# Fitting a minibinder to a mixed surface on the thioesterase YciA

The site on acyl-CoA thioesterase YciA from Yoonia ponticola mixed greasy side chains with charged groups and exposed backbone, spread over helix, strand and loop. The problem for a 63-residue minibinder was to cover the hydrophobic patches without stranding the polar groups between them. All structures and effects on binding described here came from a prediction model, not from laboratory measurement.

Target sequence: MLRRPAAAARRSQCSMSHAPKDILTRGQERGSHGRQQDEGVLVIRTIAMPADTNPSGDIFGGWLMSQMDLAAGNMAGRVSQGRCATVSVEALQFLRPVKVGDEVTLYATLRKVGRTSMRIHVDAWGRPRYSDKAAKVTDADFVFVALDEEGNARPVFDT

Starting binder: GSKRRVTFVVEREDDDGNIYRVILTVVYDEYMRKIKLEAEGEEEEFSKPGKYPVKVESNEYID

Computed backbone of the complex, before any changes:
């Protein structure tokens, strides 16, 4: 059980007491996913569902990649205040599988802004349903381009 | 068009040098909701640990 807010936003829930206690770490992983001010903005938090599985019953990596693209696109739209599109995905790696029932949290970090482009790092963290510990499951860099109403590239800050 | 379709070509190489490929198509509506996710290829290999080179094959607004 916990007594501090680690479970709803940056915290997890459930075992040794009540109304939310600190989620203790053993020095290997932390319940709040470590420090956040340099690690990005929480953009998506969801639960991996049976509908998201591949034919073998494992959570499909394509589902996770689609969530990461959506998270990066959300940040790109906020930064450029308009339409944008993915033009590159770099350094995609999967570190750990996601299981049905895992809470999946995606953080986005703006790494660089060019004239028309935005490089956005996305990292995803999975927390098993009955654990107060999350671990990084994947990360990648997404490059988005700001678009005008005709679908052509435009300056990011010249909306 | 108000919807956006993105197609990714994603590859994975295992420790034995075998190459696996998935073509992933995602459609988002005007509210940035994912309304379609389709995959073609070795989907079971696309959830395993490893590095995955990606190419954005196409990105377009549609109907």
């Amino acid at each position: 059980m916990l007594r501090r807010p680690a479970a709803a936003a940056r915290r997890s829930q459930c075992s040794m007491s009540h109304a939310p206690k600190d989620i203790l770490t053993r020095g290997q992983e932390r319940g709040s996913h470590g420090r956040q001010q340099d690690e990005g903005v929480l953009v998506i938090r969801t639960i991996a569902m049976p509908a998201d599985t591949n034919p073998s019953g494992d959570i499909f990596g394509g589902w996770l990649m689609s969530q990461m693209d959506l998270a990066a696109g959300n940040m790109a739209g906020r930064v450029s205040q308009g339409r944008c599109a993915t033009v590159s995905v770099e350094a995609l790696q999967f570190l750990r599988p996601v299981k049905v029932g895992d809470e999946v949290t995606l953080y986005a970090t703006l790494r660089k802004v060019g004239r028309t482009s935005m490089r956005i790092h996305v990292d995803a963290w999975g927390r098993p349903r009955y654990s107060d510990k999350a671990a990084k499951v994947t990360d990648a860099d997404f490059v988005f381009v700001a678009l005008d109403e005709e679908g052509n590239a435009r300056p990011v800050f010249d909306t | 068009g108000s919807k956006r379709r993105v197609t990714f070509v994603v590859e994975r190489e295992d420790d034995d040098g075998n190459i696996y490929r998935v073509i992933l198509t995602v459609v988002y509506d005007e509210y940035m909701r994912k309304i379609k996710l389709e995959a073609e290829g070795e989907e079971e290999e696309f959830s395993k640990p490893g590095k995955y080179p990606v190419k954005v094959e196409s990105n377009e607004y549609i109907d």

Every change was made in the binder, on the best design so far, and judged against that design.

## Trial 1: glutamate 44 to threonine

The binder's loop residue Glu44 rested against target Ser56. Predicted affinity was essentially unchanged. Threonine only grazed target Asn54 and Ser56, suggesting that the original contact contributed little.

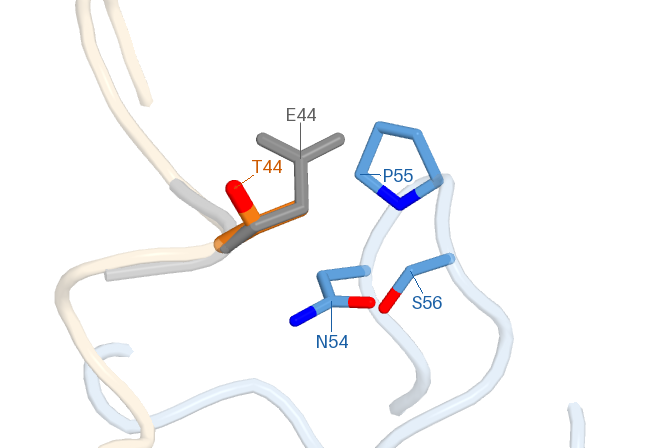
Glutamate 44 to threonine beside target Asn54, Pro55 and Ser56, with the old side chain gray, the new one orange and target residues blue. Each close-up shows one of several predicted models, with close polar atoms joined by dashes; a bond that most other predictions lack is treated as absent in the text.

## Trial 2: methionine 32 to leucine, lysine 34 to leucine, proline 53 to lysine, asparagine 59 to glutamate

Binder Met32 touched target Gly73, and Lys34 hydrogen-bonded to target Ser66 and Gln67. On the binder's fourth strand, Pro53 had no lasting contact, while Asn59 met target Ala85 and bonded to the Thr86 backbone.

Predicted binding stayed about level. Binder Leu32 reached target Leu70 and Arg11, Leu34 lay against target Ser66, and Lys53 remained free. Binder Glu59 kept the backbone bond and added another to target Thr86. Gains and losses may have cancelled.

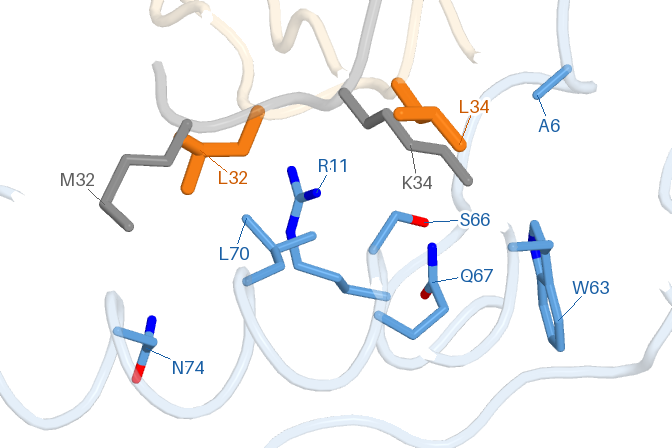
Lysine 34 and methionine 32 to leucine, near target Trp63, Ser66, Gln67 and Leu70.

## Trial 3: tyrosine 28 to tryptophan, methionine 32 to tyrosine, glutamate 44 to phenylalanine, tyrosine 52 to valine

Binder Tyr28, on the second strand, hydrogen-bonded to target Asp69 and the Ser66 backbone. Binder Tyr52 covered target Leu92 and Phe94, while Met32 and Glu44 touched target Gly73 and Ser56, respectively.

Predicted affinity fell sharply. Binder Trp28 retained only contact with target Leu70, and Val52 no longer reached target Phe94. The new rings at 32 and 44 found little to touch. Losing either tyrosine could have been costly, but neither was tested alone.

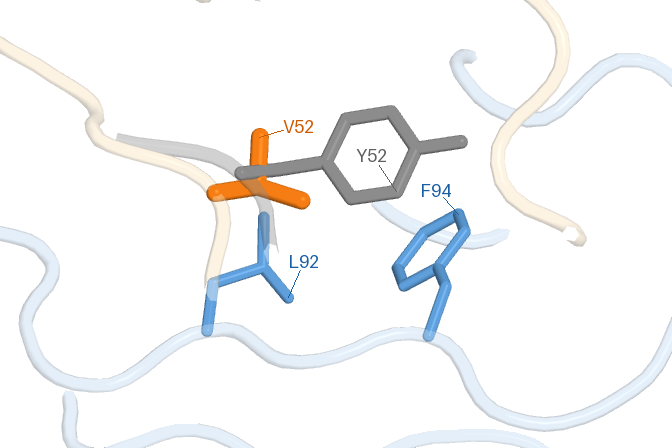
Tyrosine 52 to valine, with target Leu92 and Phe94.

## Trial 4: glycine 1 to tyrosine, serine 47 to leucine, lysine 48 to isoleucine, valine 54 to phenylalanine

The backbone of binder Gly1 bonded to target Arg83. Binder Ser47 and Lys48 brushed the region around target Phe94, and Val54 nestled among target Met65, Val89 and Leu92.

Predicted binding was far weaker, and the binder could not be placed reliably. Phenylalanine may have overfilled the space at 54, though there were no dependable contacts to check this against.

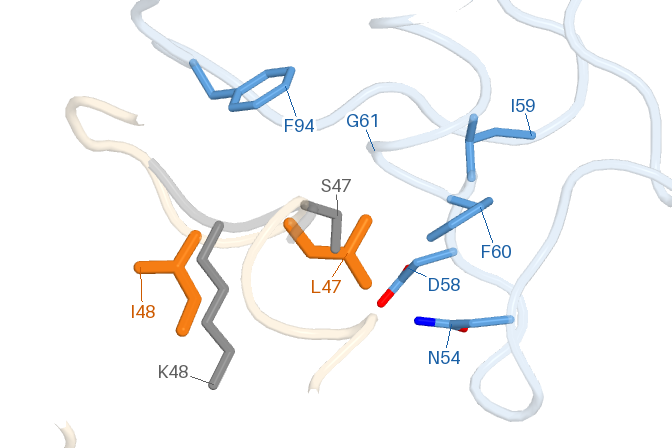
Serine 47 to leucine and lysine 48 to isoleucine, near target Asn54, Phe60 and Phe94.

## Trial 5: tyrosine 61 to proline

Binder Tyr61, on the fourth strand, leaned on target Arg83 and Leu147. The change brought a large decrease in predicted affinity. Proline held neither contact, and binder Arg4 lost its salt bridge to target Asp69 and sat near the like-charged target Arg83. The ring had probably steadied this end of the interface, and proline, lacking a backbone NH, may also have disrupted the strand.

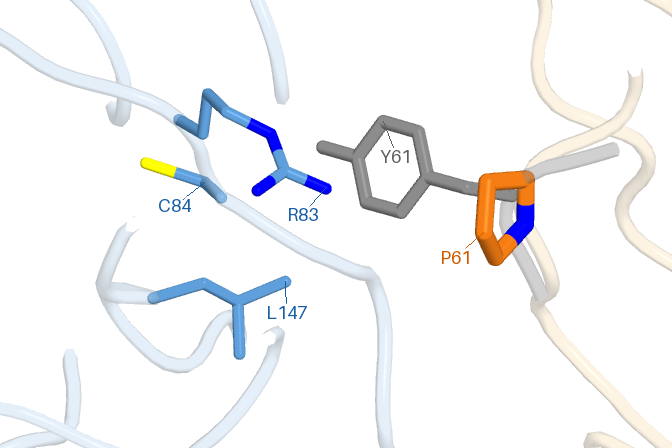
Tyrosine 61 to proline, with target Arg83, Cys84 and Leu147.

## Trial 6: methionine 32 to glutamine

Binder Met32 touched target Gly73 from a loop. Predicted affinity hardly moved. Glutamine found no lasting partner, and binder Lys34 lost its hydrogen bonds to target Ser66 and Gln67, so these contacts appeared dispensable.

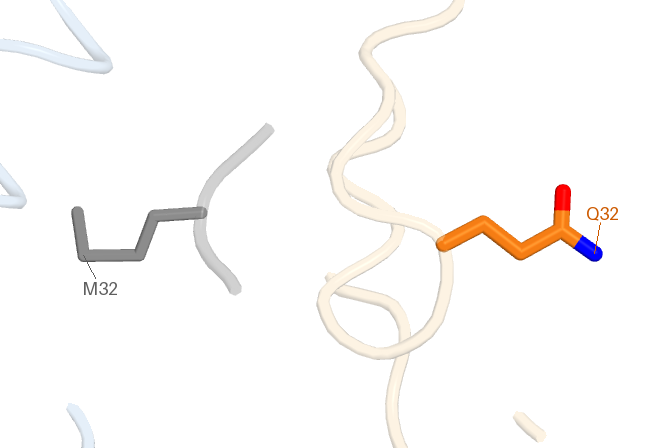
Methionine 32 to glutamine, with the old binder laid onto the new pose and no target residue close enough to draw.

## Trial 7: glycine 50 to isoleucine

The binder's loop residue Gly50 formed a backbone-to-backbone hydrogen bond with target Phe94. Predicted affinity dropped steeply. The bond survived, and the contact shifts elsewhere matched those tolerated in trial 6, so contacts did not explain the result. Perhaps the loop needed backbone angles that are easy for glycine and strained for a branched residue.

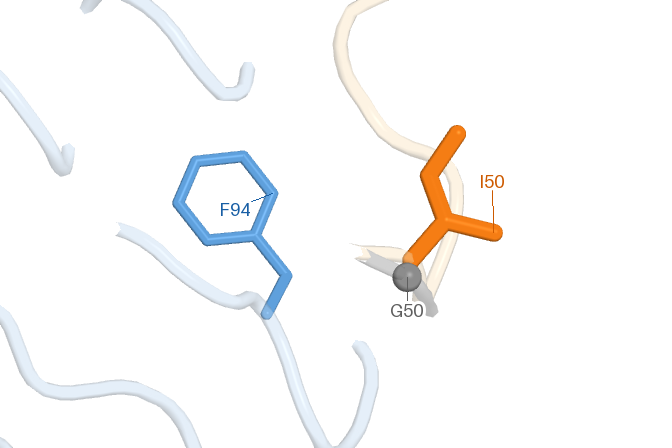
Glycine 50 to isoleucine beside target Phe94.

## Trial 8: arginine 4 to lysine

On the binder's first strand, Arg4 formed a salt bridge with target Asp69 and touched Ala85. Predicted binding was about as strong as before. Lysine made no such bridge and only skimmed target Cys84 and Phe144, so the ion pair seemed inessential.

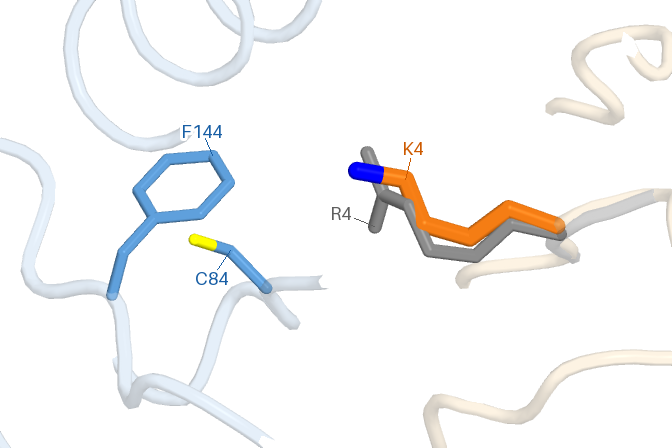
Arginine 4 to lysine near target Cys84 and Phe144, with the old binder laid onto the new pose.

## Trial 9: tyrosine 61 to serine

Binder Tyr61 lay against target Arg83 and Leu147. Predicted affinity decreased. Serine scarcely reached target Arg83, and binder Gly1 and Arg4 lost their polar links to the target, as they had with proline. Because serine has a normal backbone, the two trials together pointed to the value of the large ring.

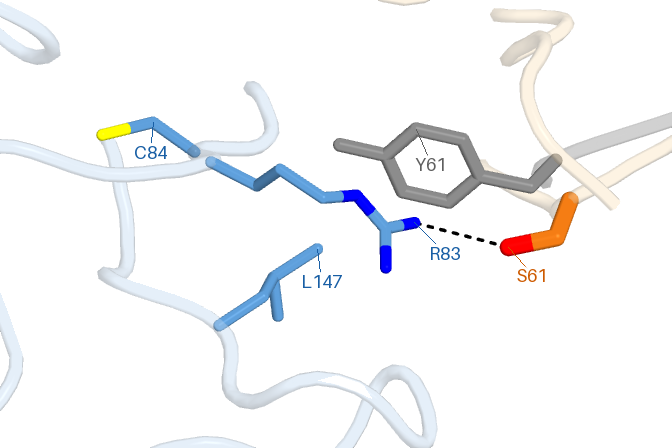
Tyrosine 61 to serine, with target Arg83, Cys84 and Leu147.

## Trial 10: asparagine 59 to glutamate

Binder Asn59 touched target Ala85 and bonded to the Thr86 backbone. Predicted binding was weaker. Glutamate lost that bond, and binder Tyr61 slipped off target Leu147. The same residue had kept the bond in trial 2, so its fit probably depended on the accompanying changes.

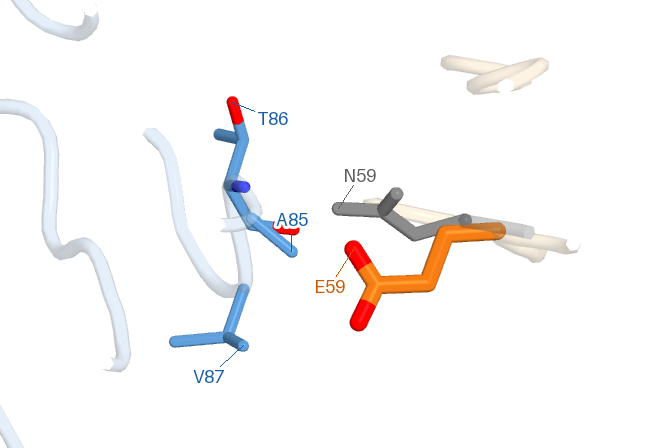
Asparagine 59 to glutamate, with target Ala85, Thr86 and Val87.

## Trial 11: phenylalanine 8 to tyrosine, glutamate 44 to tryptophan, valine 56 to leucine, asparagine 59 to glutamine

Binder Phe8, on the first strand, contacted target Met65, Asp69 and Val89, and Val56 met target Val87 and Ser88. Binder Glu44 touched target Ser56, and Asn59 bonded to the target's Thr86 backbone.

Predicted affinity fell a long way. Yet binder Tyr8 gained a hydrogen bond to target Asp69, Leu56 settled on target Thr86 and Val87, and Gln59 kept the backbone bond. Binder Trp44 made only glancing contact. These contacts offered no clear explanation, although every replacement was larger and crowding was possible.

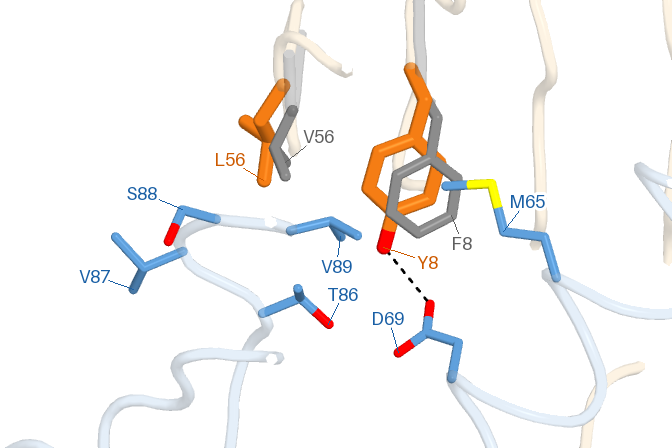
Phenylalanine 8 to tyrosine and valine 56 to leucine, near target Met65, Asp69, Val87 and Val89.

## Trial 12: glutamate 44 to leucine, serine 47 to asparagine, proline 49 to tyrosine, asparagine 59 to threonine

Binder Pro49 rested on target Leu95, and Ser47 brushed several nearby target residues. Binder Glu44 and Asn59 still met target Ser56 and Thr86, respectively.

The result was much weaker predicted binding. Binder Leu44 and Tyr49 were left without partners, Asn47 just reached target Phe94, and Thr59 lacked the backbone bond. Removing proline may have loosened the loop, but the cause was not isolated.

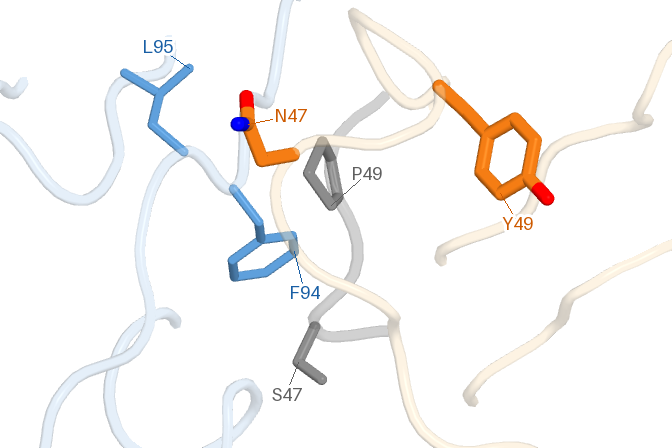
Serine 47 to asparagine and proline 49 to tyrosine near target Phe94 and Leu95, with the old binder laid onto the new pose.

## Trial 13: glutamate 43 to valine

The binder's loop residue Glu43 lay against target Phe60. Predicted affinity rose, and the change was carried forward. Valine kept that contact, while neighbouring binder Glu44 gained contact with target Asn54 and a hydrogen bond to the Ser56 backbone. A nonpolar side chain likely suited the aromatic ring better than a carboxylate, which is costly to strip of water.

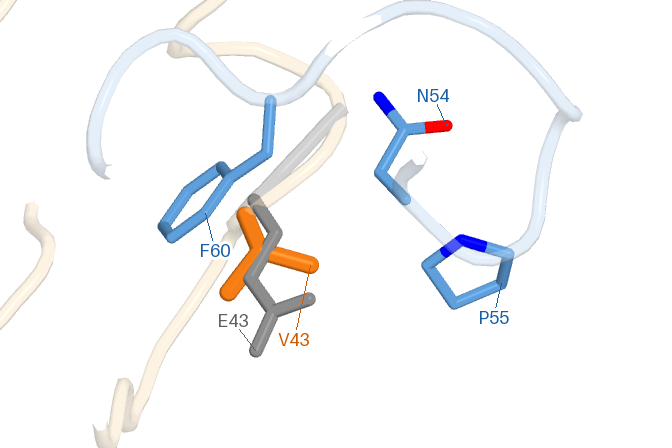
Glutamate 43 to valine, with target Asn54, Pro55 and Phe60.

## Trial 14: lysine 34 to alanine, alanine 39 to valine, proline 49 to glycine, tyrosine 52 to serine

Binder Lys34 bonded to target Ser66, and Ala39, on the third strand, touched target Phe60. Binder Pro49 and Tyr52 together covered target Leu92, Phe94 and Leu95.

Predicted affinity decreased greatly. Binder Ala34 and Val39 lost their partners, Gly49 only brushed target Phe94, and Ser52 kept just the backbone bond to target Leu92. Uncovering this hydrophobic patch was a plausible cause, consistent with trials 3 and 12, though again unseparated from other changes.

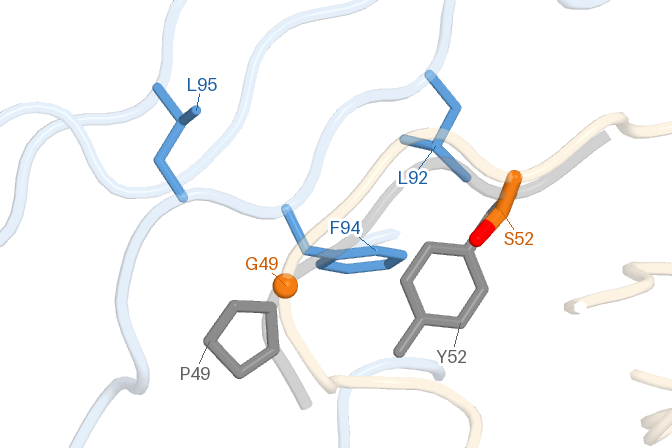
Tyrosine 52 to serine and proline 49 to glycine, with target Leu92, Phe94 and Leu95.

## Trial 15: asparagine 59 to serine

Binder Asn59 touched target Ala85 and bonded to the Thr86 backbone. Predicted binding was stronger, and Ser59 joined Val43 in the best design so far. Serine kept the bond while giving up the contact with target Ala85. A small, unbranched side chain may have made this bond more comfortably than the larger ones tried here.

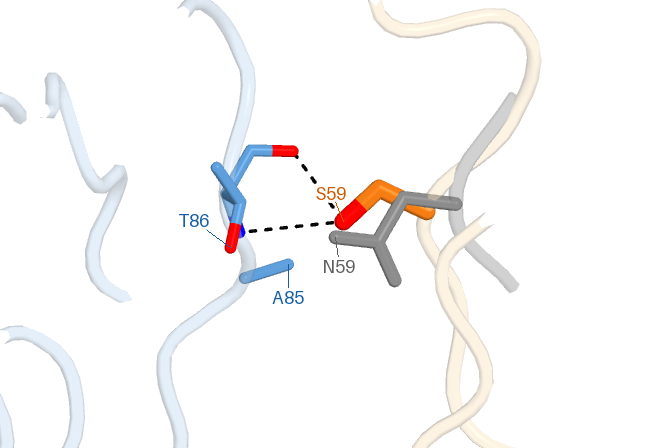
Asparagine 59 to serine, with target Ala85 and Thr86.

## Trial 16: serine 2 to lysine

Binder Ser2, at the start of the first strand, grazed target Arg83. There was no appreciable change in predicted affinity. Lysine was equally peripheral, probably leaving its charge in solvent.

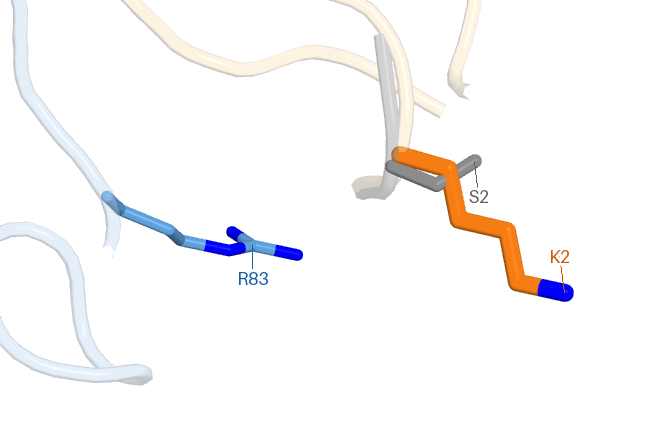
Serine 2 to lysine beside target Arg83.

## Trial 17: glutamate 40 to glutamine, glycine 41 to tyrosine, glutamate 45 to serine, lysine 51 to asparagine

Of these binder residues, only Lys51 touched the target, lightly, at Leu92 and Gln93. Predicted affinity fell heavily. The replacements were just as detached, but binder Glu44 and Phe46 lost their bonds to the backbones of target Ser56 and Gly61, respectively. The effect was probably indirect, through the loop's shape, perhaps from the loss of glycine.

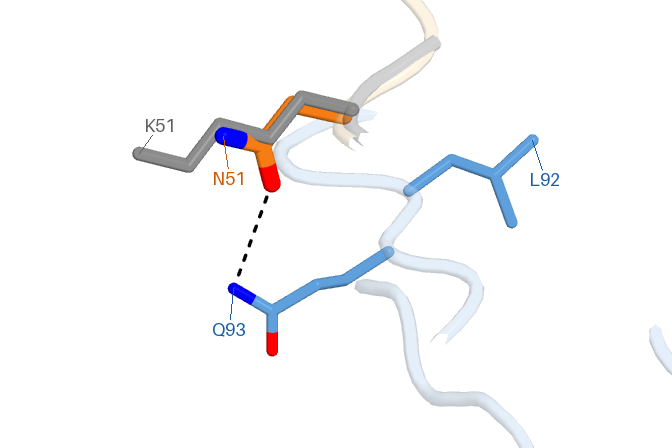
Lysine 51 to asparagine, with target Leu92 and Gln93.

## Trial 18: leucine 24 to phenylalanine, lysine 34 to leucine, serine 47 to asparagine, proline 53 to lysine

On the binder's second strand, Leu24 met target Phe60, Gly62 and Met65. Binder Lys34 bonded to target Ser66, Ser47 made only light contacts, and Pro53 had no lasting partner.

Predicted affinity increased, and all four changes were kept. Binder Phe24 lay over target Gly62 and Met65, Val22 picked up target Phe60, and Leu34 rested on target Ser66. Binder Asn47 stayed marginal and Lys53 free. A flat ring may fit well where a helix exposes glycine, but no change could be credited individually.

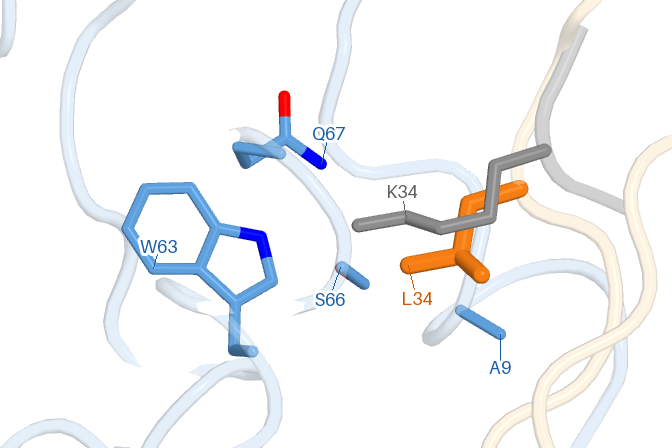
Lysine 34 to leucine, with target Ala9, Trp63, Ser66 and Gln67.

## What this target wants from a binder

The best design overall came from trial 18 and carried Phe24, Leu34, Val43, Asn47, Lys53 and Ser59. Its predicted binding was far stronger than that of the starting binder, with a confidently modelled interface.

Final binder: GSKRRVTFVVEREDDDGNIYRVIFTVVYDEYMRLIKLEAEGEVEEFNKPGKYKVKVESSEYID

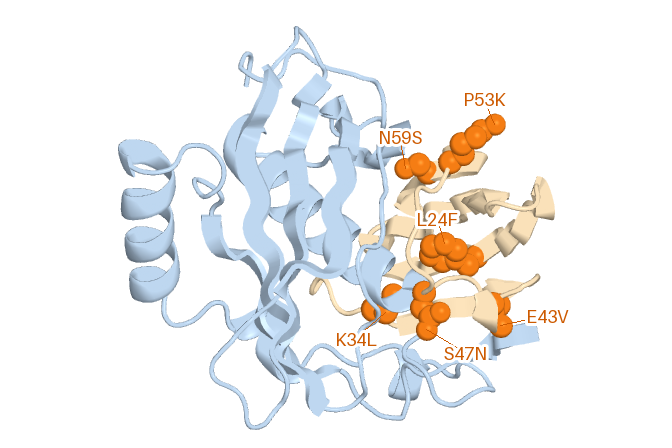
The whole final complex, with the target pale blue, the binder pale orange and side chains that differ from the start as orange spheres.

The predictions favored hydrophobic cover for target Met65, supplied by binder Phe8, Val10, Phe24, Phe46 and Val54, and for target Leu92, Phe94 and Leu95, supplied mainly by binder Tyr52 and Pro49. Binder Tyr28 provided hydrogen bonds to target Asp69 and Ser66. These roles rested on modelled contacts and combined changes.

Single changes gave clearer guidance. They favored binder valine over glutamate at 43 against target Phe60, a small hydrogen-bonding serine at 59 against target Thr86, glycine at 50 beside target Phe94, and tyrosine at 61 against target Arg83 and Leu147. Binder positions 2, 4, 32 and 44 each tolerated a substitution.

The predictions argued against removing the binder's ring at 61, putting a branched residue at 50 or introducing glutamate alone at 59. Less directly, they discouraged replacing Tyr28, shrinking Tyr52, enlarging Val54 or replacing the glycine and proline residues in the binder loop spanning 41 to 50, even where these did not touch the target.